Researcher: The target is a PqqD family protein from Halobacteriovorax, possibly a single domain of it: MSTFENIKIKFQEEIVSRKNENGSVILMKMDNSDVFFKVDGIAAEIYKELEKGKPLSEIFTSLTEKFPGKEDQITNDINSLLKKMRDYNLLCA

The starting binder is a 122-residue nanobody: QVQLQESGGGLVQPGGSLTLSCAASGYGYERVFAGWFRQAPGKENEGVAAIDIESGAATYADSVKGRFTISRDNAKDTVYLRMNSLKPEDTAIYYCASVYESYETGDLKRYWGQGTQVTVSS

Predicted starting complex, target first:
């Protein structure tokens, strides 16, 4: 089984976000790139934990404890969100 | 549809102050974010400041932190950029932008104003 490393993901400072009452997050990159979108479901929970500075390993452990038997889905959701954010240049190196 | 109108630009000496305003009009949408962007001659458009309309939480570019303040007056559907300690490097066309969510579809869309010129020179 693959596991996540104990690393923290750092966001670019030029992101503004709104956390909605239904659990979703709307975010915008503060530049001319037209990057703005909504994140919901498990992806929104992952986003919120990343924003708090939780290491990837702790996010994975926390979610797998909350959703037993969903480890592969949680892995895919973390990697997909990270890839999307990286592709839009929302993460620091 | 949504229309954004900037005002308050002009010529100012270095060290001076200006306040830009961005009035919004339109219906059928919820304003989620508002921001100010600028484009100097020969440079790429850059973000200056953004605000979450609901909470008032603001984000700033490093180049303006401590000098510029974004704020909003939701009763007037207006967003402000107070610019203090202006420098020649702040000379640019300043654009208001806002991200809206459609009440009907939930889709997000960003709208731009026409821009207002700020010139900082002696």

How does it sit on the target?

Modeller: It lies across the target's strands and neighbouring loops. I number each chain sequentially, without an antibody scheme. Every structure and binding outcome here comes from prediction, and none from measurement.

In CDR1, binder F33 rests on target V16, S17, R18 and I26 to M28. Binder E30, along with D52 and E54 in CDR2, forms salt bridges to target R18. In CDR3, V99 and L108 cover target F36, while E101 and R110 pair with target K38 and D34. Each variant is compared with the best design so far, the parent sequence.

Researcher: Does a variant with F33L, I53L and E54L gain or lose affinity?

Modeller: It gains predicted affinity and becomes the parent sequence. Binder L33 keeps the phenylalanine's contacts except target M28, and L53 makes no lasting contact. L54 lies against target R18 in place of a salt bridge, and binder D52 loses its bridge too. Meanwhile, binder E101 reaches target I26, and G106 and L108 engage target K38. Closer packing may outweigh the lost charge pairs, but no single swap can take the credit.

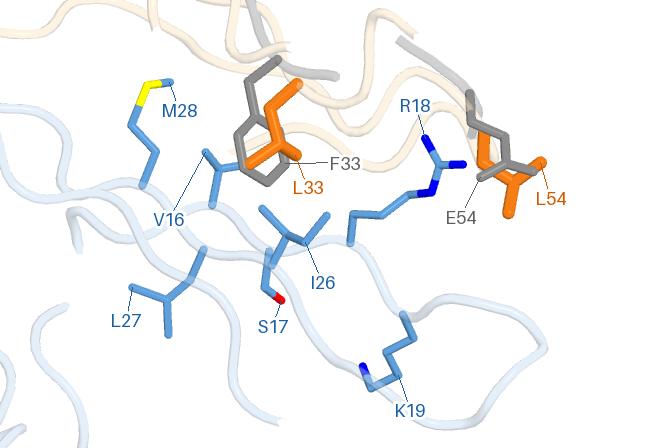
F33L and E54L near target V16 to K19 and I26 to M28, with old side chains gray, new ones orange and target residues blue. Throughout, dashed lines are the polar contacts of just the one model drawn; the discussion ignores those that don't recur across predictions.

Researcher: How would you rate L33I, A50V and R110Q together?

Modeller: Most likely very harmful: the prediction finds no reliable binding pose. In the parent sequence, A50 sits against target V16 and M30, where valine might be crowded. Glutamine cannot keep R110's salt bridge to target D34. Either could matter, but the swaps aren't separated here.

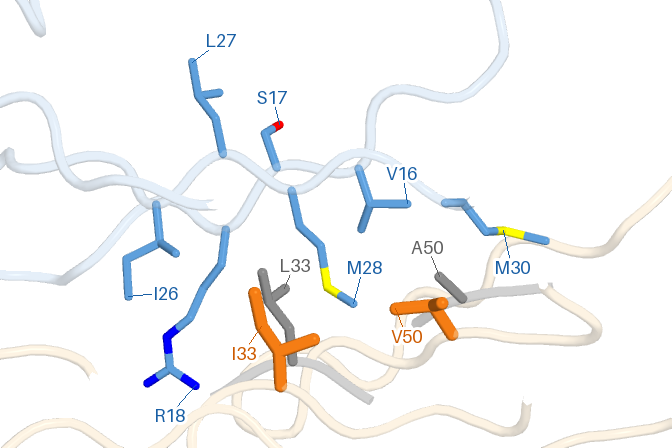
L33I and A50V with target V16 to R18, I26 to M28 and M30.

Researcher: Is I51R a gain-of-binding variant?

Modeller: No, predicted binding is about the same, so the parent sequence stays. Both side chains only graze target V16, which probably leaves the new charge with little to do.

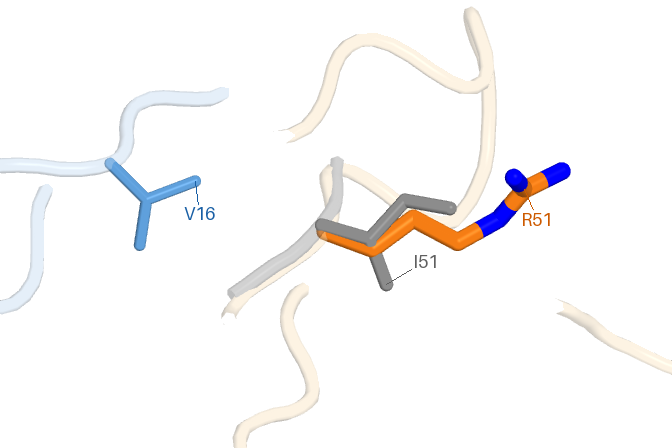
I51R beside target V16.

Researcher: Does V32E leave binding unchanged?

Modeller: No, predicted binding goes down. The glutamate keeps valine's backbone hydrogen bond to target R18 and its packing on R18 and I26, and adds a salt bridge to R18. However, binder T59 and G106 lose hydrogen bonds to target I15 and K38. Placing a charge against nonpolar I26 may cost more than the bridge returns.

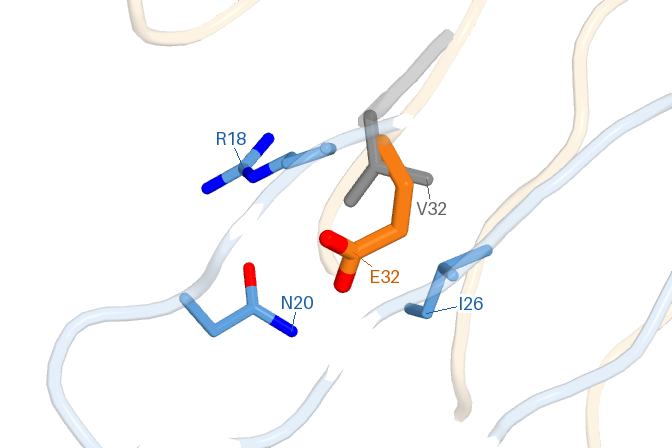
V32E with target R18, N20 and I26.

Researcher: What happens to affinity with D52S?

Modeller: The variant is predicted to lose affinity. Serine still touches target R18, but binder V32 and T59 lose hydrogen bonds to target R18 and I15. I suspect a negative charge here helps beside the arginine, even without a steady salt bridge.

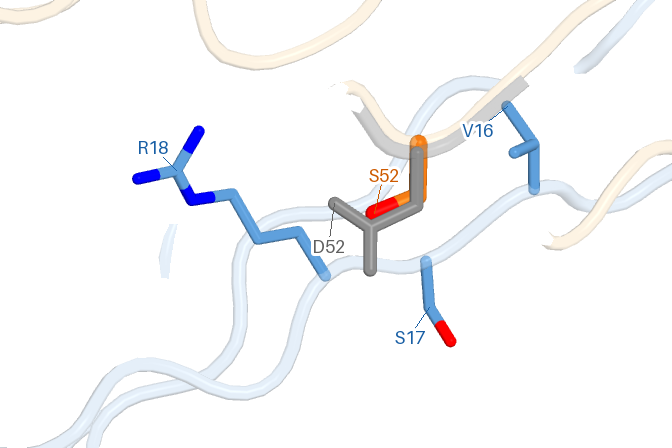
D52S next to target V16, S17 and R18.

Researcher: How do you rate L33V, L54G and L108R?

Modeller: Very harmful, most likely, as no dependable pose is predicted. Two swaps trim side chains that touch target R18. The third puts a positive charge where leucine lay among target I26, F36, F37 and K38. All are plausible liabilities, and I can't apportion the loss.

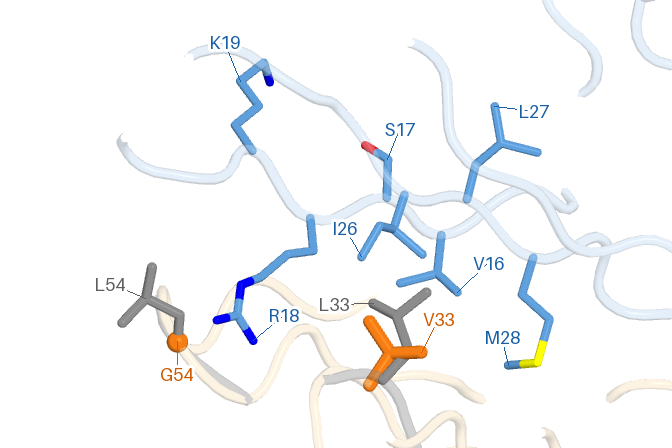
L33V and L54G laid onto the parent sequence's pose, near target V16 to K19 and I26 to M28.

Researcher: Should L33G, E101T and R110K count as a gain of binding?

Modeller: No, predicted binding falls sharply, with no convincing pose. Glycine removes the side chain that spans the target's strands, and threonine gives up the salt bridge to target K38. Lysine keeps a charge for target D34 but lacks arginine's broad, flat tip. Several anchors may be weakening at once.

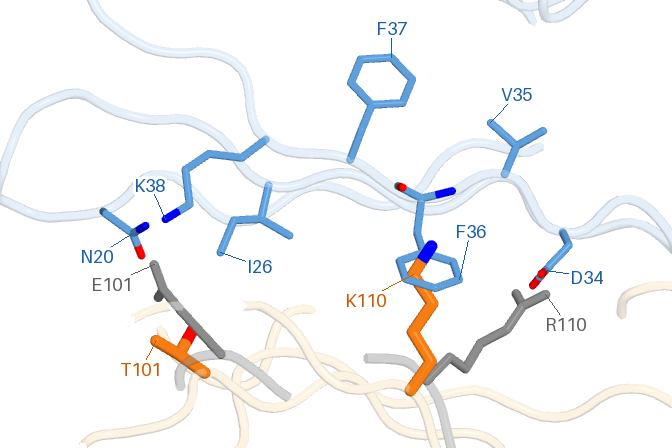
R110K and E101T laid onto the parent sequence's pose, with target N20, I26 and D34 to K38.

Researcher: Is binding unchanged with L33I alone?

Modeller: Yes, essentially unchanged in the prediction, and the parent sequence keeps its leucine. Isoleucine trades target S17 for M28 while holding V16, R18, I26 and L27, and binder D52 regains its bridge to R18. So this swap alone doesn't account for the earlier collapse with A50V and R110Q.

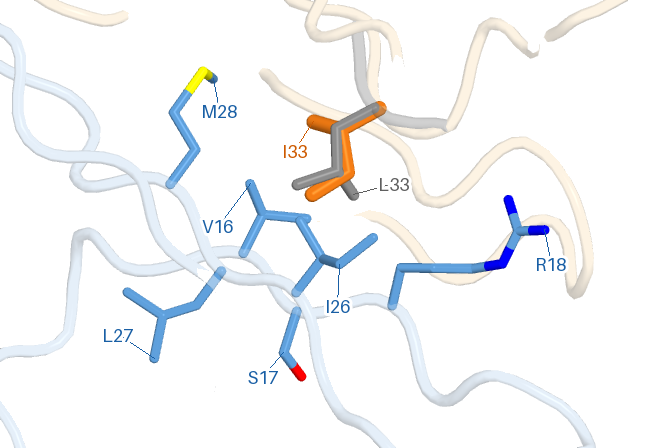
L33I against target V16 to R18 and I26 to M28.

Researcher: Does L33V by itself gain or lose affinity?

Modeller: It loses predicted affinity. Valine touches only target V16 and M28, letting go of S17, R18, I26 and L27. With one carbon fewer than leucine or isoleucine, it seems too short to span the patch.

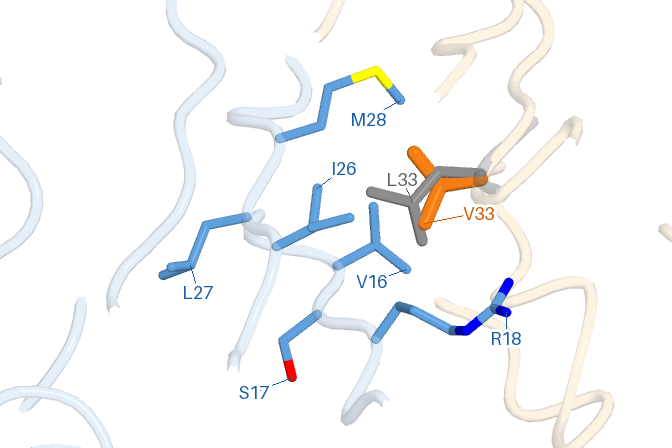
L33V facing target V16 to R18 and I26 to M28.

Researcher: What is your rating of D52E?

Modeller: Most likely beneficial, by the prediction, and it joins the parent sequence. Aspartate only rested against target R18, whereas the longer glutamate forms a salt bridge with it and also touches target S17. Binder L33 slips off R18, and the same two hydrogen bonds disappear as with D52S. That suggests charge and reach at this position matter more than those bonds.

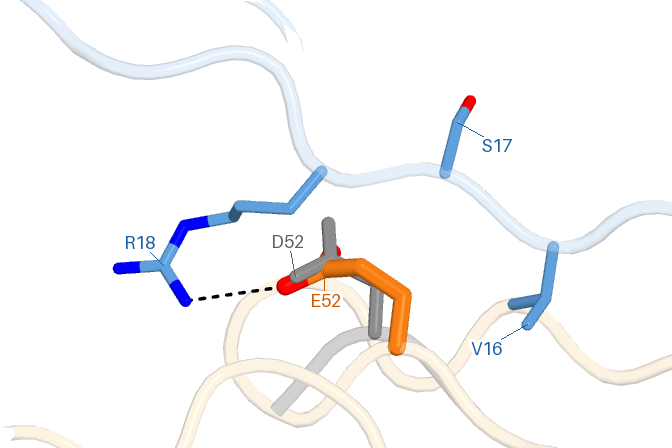
D52E alongside target V16, S17 and R18.

Researcher: Does R31Y qualify as a gain-of-binding variant?

Modeller: No, it is expected to lose binding. Binder R31 hardly touched target R18. Now Y31 and V32 both make backbone hydrogen bonds to it, while binder E101 loses one to target N20. The contacts don't clearly explain the decline.

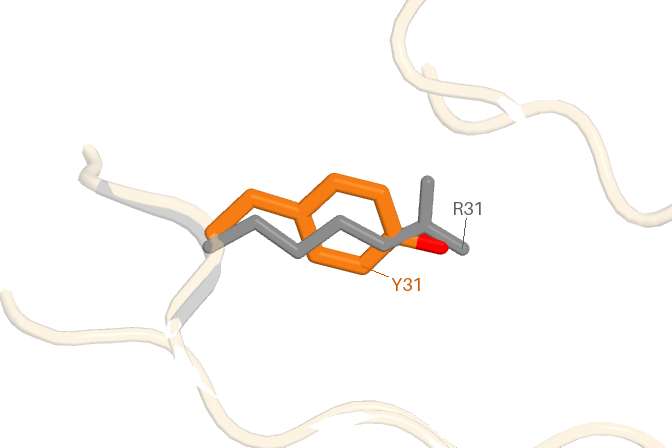
R31Y, with no target residue near enough to draw.

Researcher: Do E30W, L33I and G106L leave binding where it is?

Modeller: No, modelled binding goes down. Tryptophan gives up E30's salt bridge to target R18 and finds no stable partner. I33 drops target S17, and L106 keeps the backbone bond to target K38. Binder L54 also leaves R18, and E101 loses target N20. The missing bridge is a reasonable suspect, though it isn't isolated.

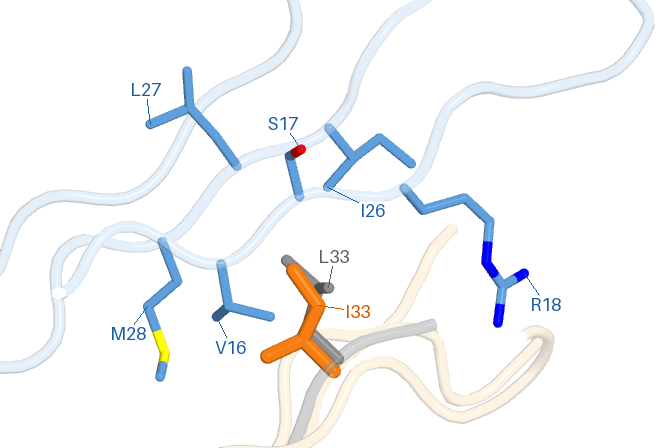
L33I amid target V16 to R18 and I26 to M28.

Researcher: Which way does affinity move with A34D?

Modeller: The variant loses affinity in the prediction. Alanine and aspartate both just brush target M28, so the contacts offer no explanation. In nanobodies this side chain usually points into the core, where a charge could disturb CDR1.

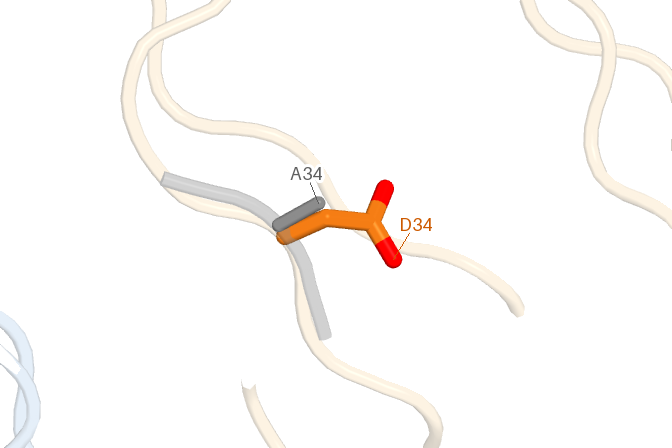
A34D, with no target residue within drawing range.

Researcher: How do V32I, E52H and L108F rate?

Modeller: Most likely very harmful, since no trustworthy pose is predicted. Histidine removes the acid that pairs with target R18. The other swaps add bulk where binder V32 and L108 already fit against target I26. Lost charge pairing, crowding or both could be responsible.

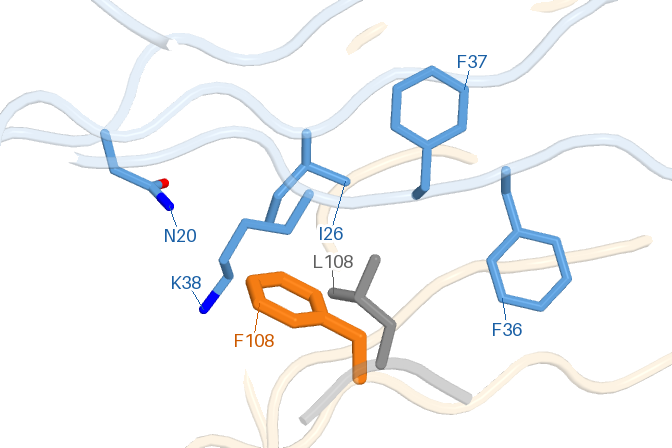
L108F laid onto the parent sequence's pose, near target N20, I26 and F36 to K38.

Researcher: Is the L33Y, I51V and L108F variant a gain of binding?

Modeller: No, it loses predicted binding and settles in a different pose. Y33 leaves the strands for target E13, E14 and M30. F108 abandons the patch around target F36 for E13, and V51 only skims target M30. The larger rings may not fit the original arrangement, although the start did accommodate phenylalanine at binder position 33.

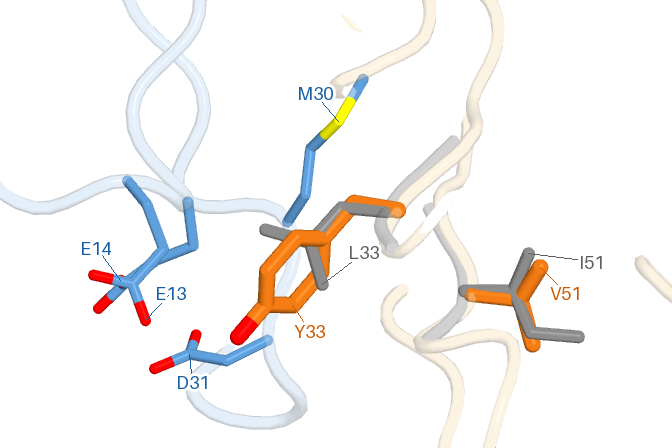
L33Y and I51V, with the old binder laid onto the new pose, near target E13, E14, M30 and D31.

Researcher: Do L33V, E101D and L108I leave binding unchanged?

Modeller: No, predicted binding drops steeply, and no credible pose emerges. Valine was already unfavorable alone. Aspartate may fall short of target N20 and K38, which E101 reaches, and isoleucine reshapes the contact with target F36 and F37. Conservative swaps can apparently add up to a large loss.

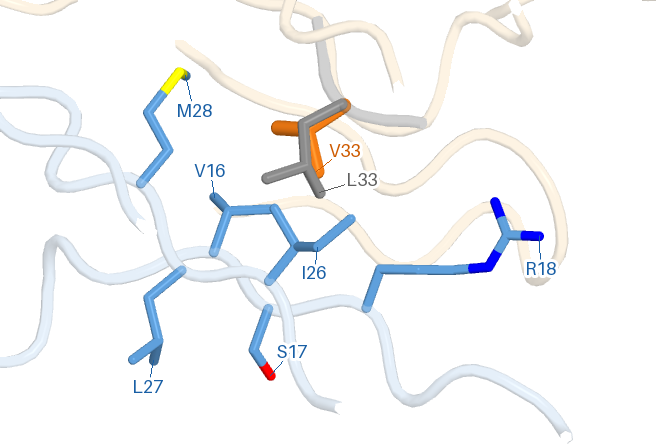
L33V near target V16 to R18 and I26 to M28.

Researcher: Does affinity rise or fall with Y29L, T59W and K109Y?

Modeller: Predicted affinity rises, and all three enter the parent sequence. W59 keeps threonine's hydrogen bond to the backbone of target E13 and its packing on target M30, and extends to E14. Binder position 29 has no steady contact before or after, and 109 stays at the fringe of target F36. Binder R110 gains a hydrogen bond to the backbone of target D34, and binder D62 no longer sits near the like charge of target E13. The tryptophan's broader surface is a plausible contributor, but it isn't tested alone.

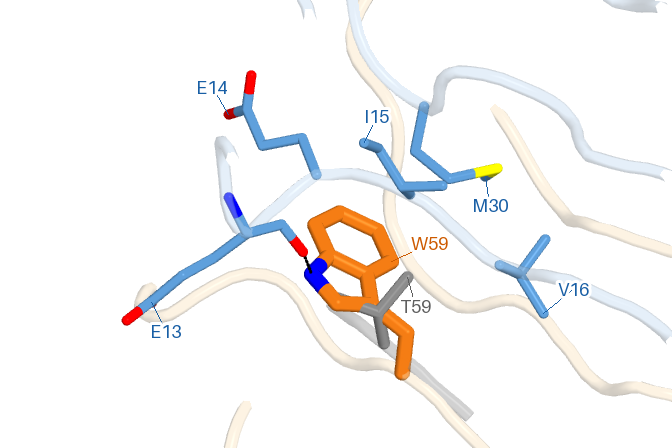
T59W with target E13 to V16 and M30.

Researcher: How would you rate G35F?

Modeller: Harmful, most likely, so the prediction leaves the parent sequence in place. Glycine scarcely reached target M28 and M30, and phenylalanine packs against both. Binder W59 picks up target V16, but L33 loses target V16, S17 and I26. The ring may act as a wedge, lifting L33 from the strands.

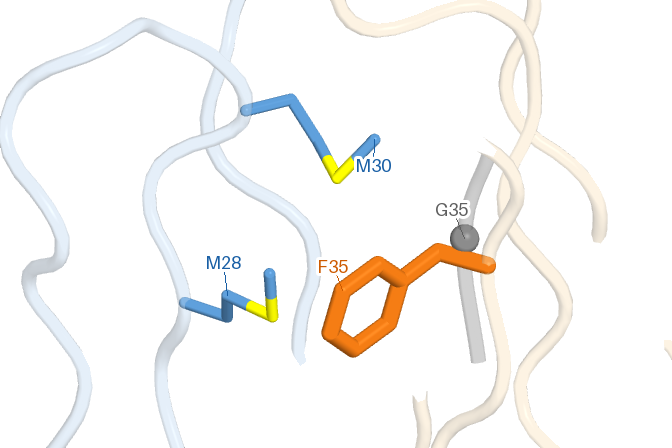
G35F beside target M28 and M30.

Researcher: Which design comes out best overall?

Modeller: The one carrying Y29L, F33L, D52E, I53L, E54L, T59W and K109Y. It is predicted to bind far better than the start, with moderate confidence in its interface. Its sequence is: QVQLQESGGGLVQPGGSLTLSCAASGYGLERVLAGWFRQAPGKENEGVAAIELLSGAAWYADSVKGRFTISRDNAKDTVYLRMNSLKPEDTAIYYCASVYESYETGDLYRYWGQGTQVTVSS

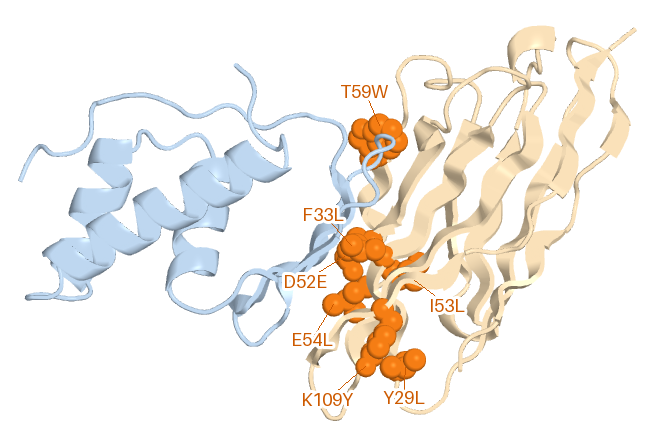
The whole final complex, with the target pale blue, the binder pale orange and side chains that differ from the start as orange spheres.

Researcher: What does this target want from a binder?

Modeller: The predictions favor nonpolar cover for its strands, with charged partners around the edges. Binder position 33 suits leucine or isoleucine, large enough to span target V16, I26 and L27. Target R18 is best served by glutamate at binder 52, with E30 supplying another salt bridge and V32 and L54 packing alongside.

The favored design also lays W59 over target E14 and M30, and keeps V99 and L108 on target F36. Binder E101 pairs with target K38, and R110 with target D34. Support for these is less direct, because they either go untested or change only in combinations.

The predictions argue against valine at binder position 33, serine at 52, acids at 32 or 34, tyrosine at 31 and phenylalanine at 35. They also discourage changing several interface anchors together. An added salt bridge or packing contact can come with weaker predicted binding, so judge it by what the rest of the interface gives up.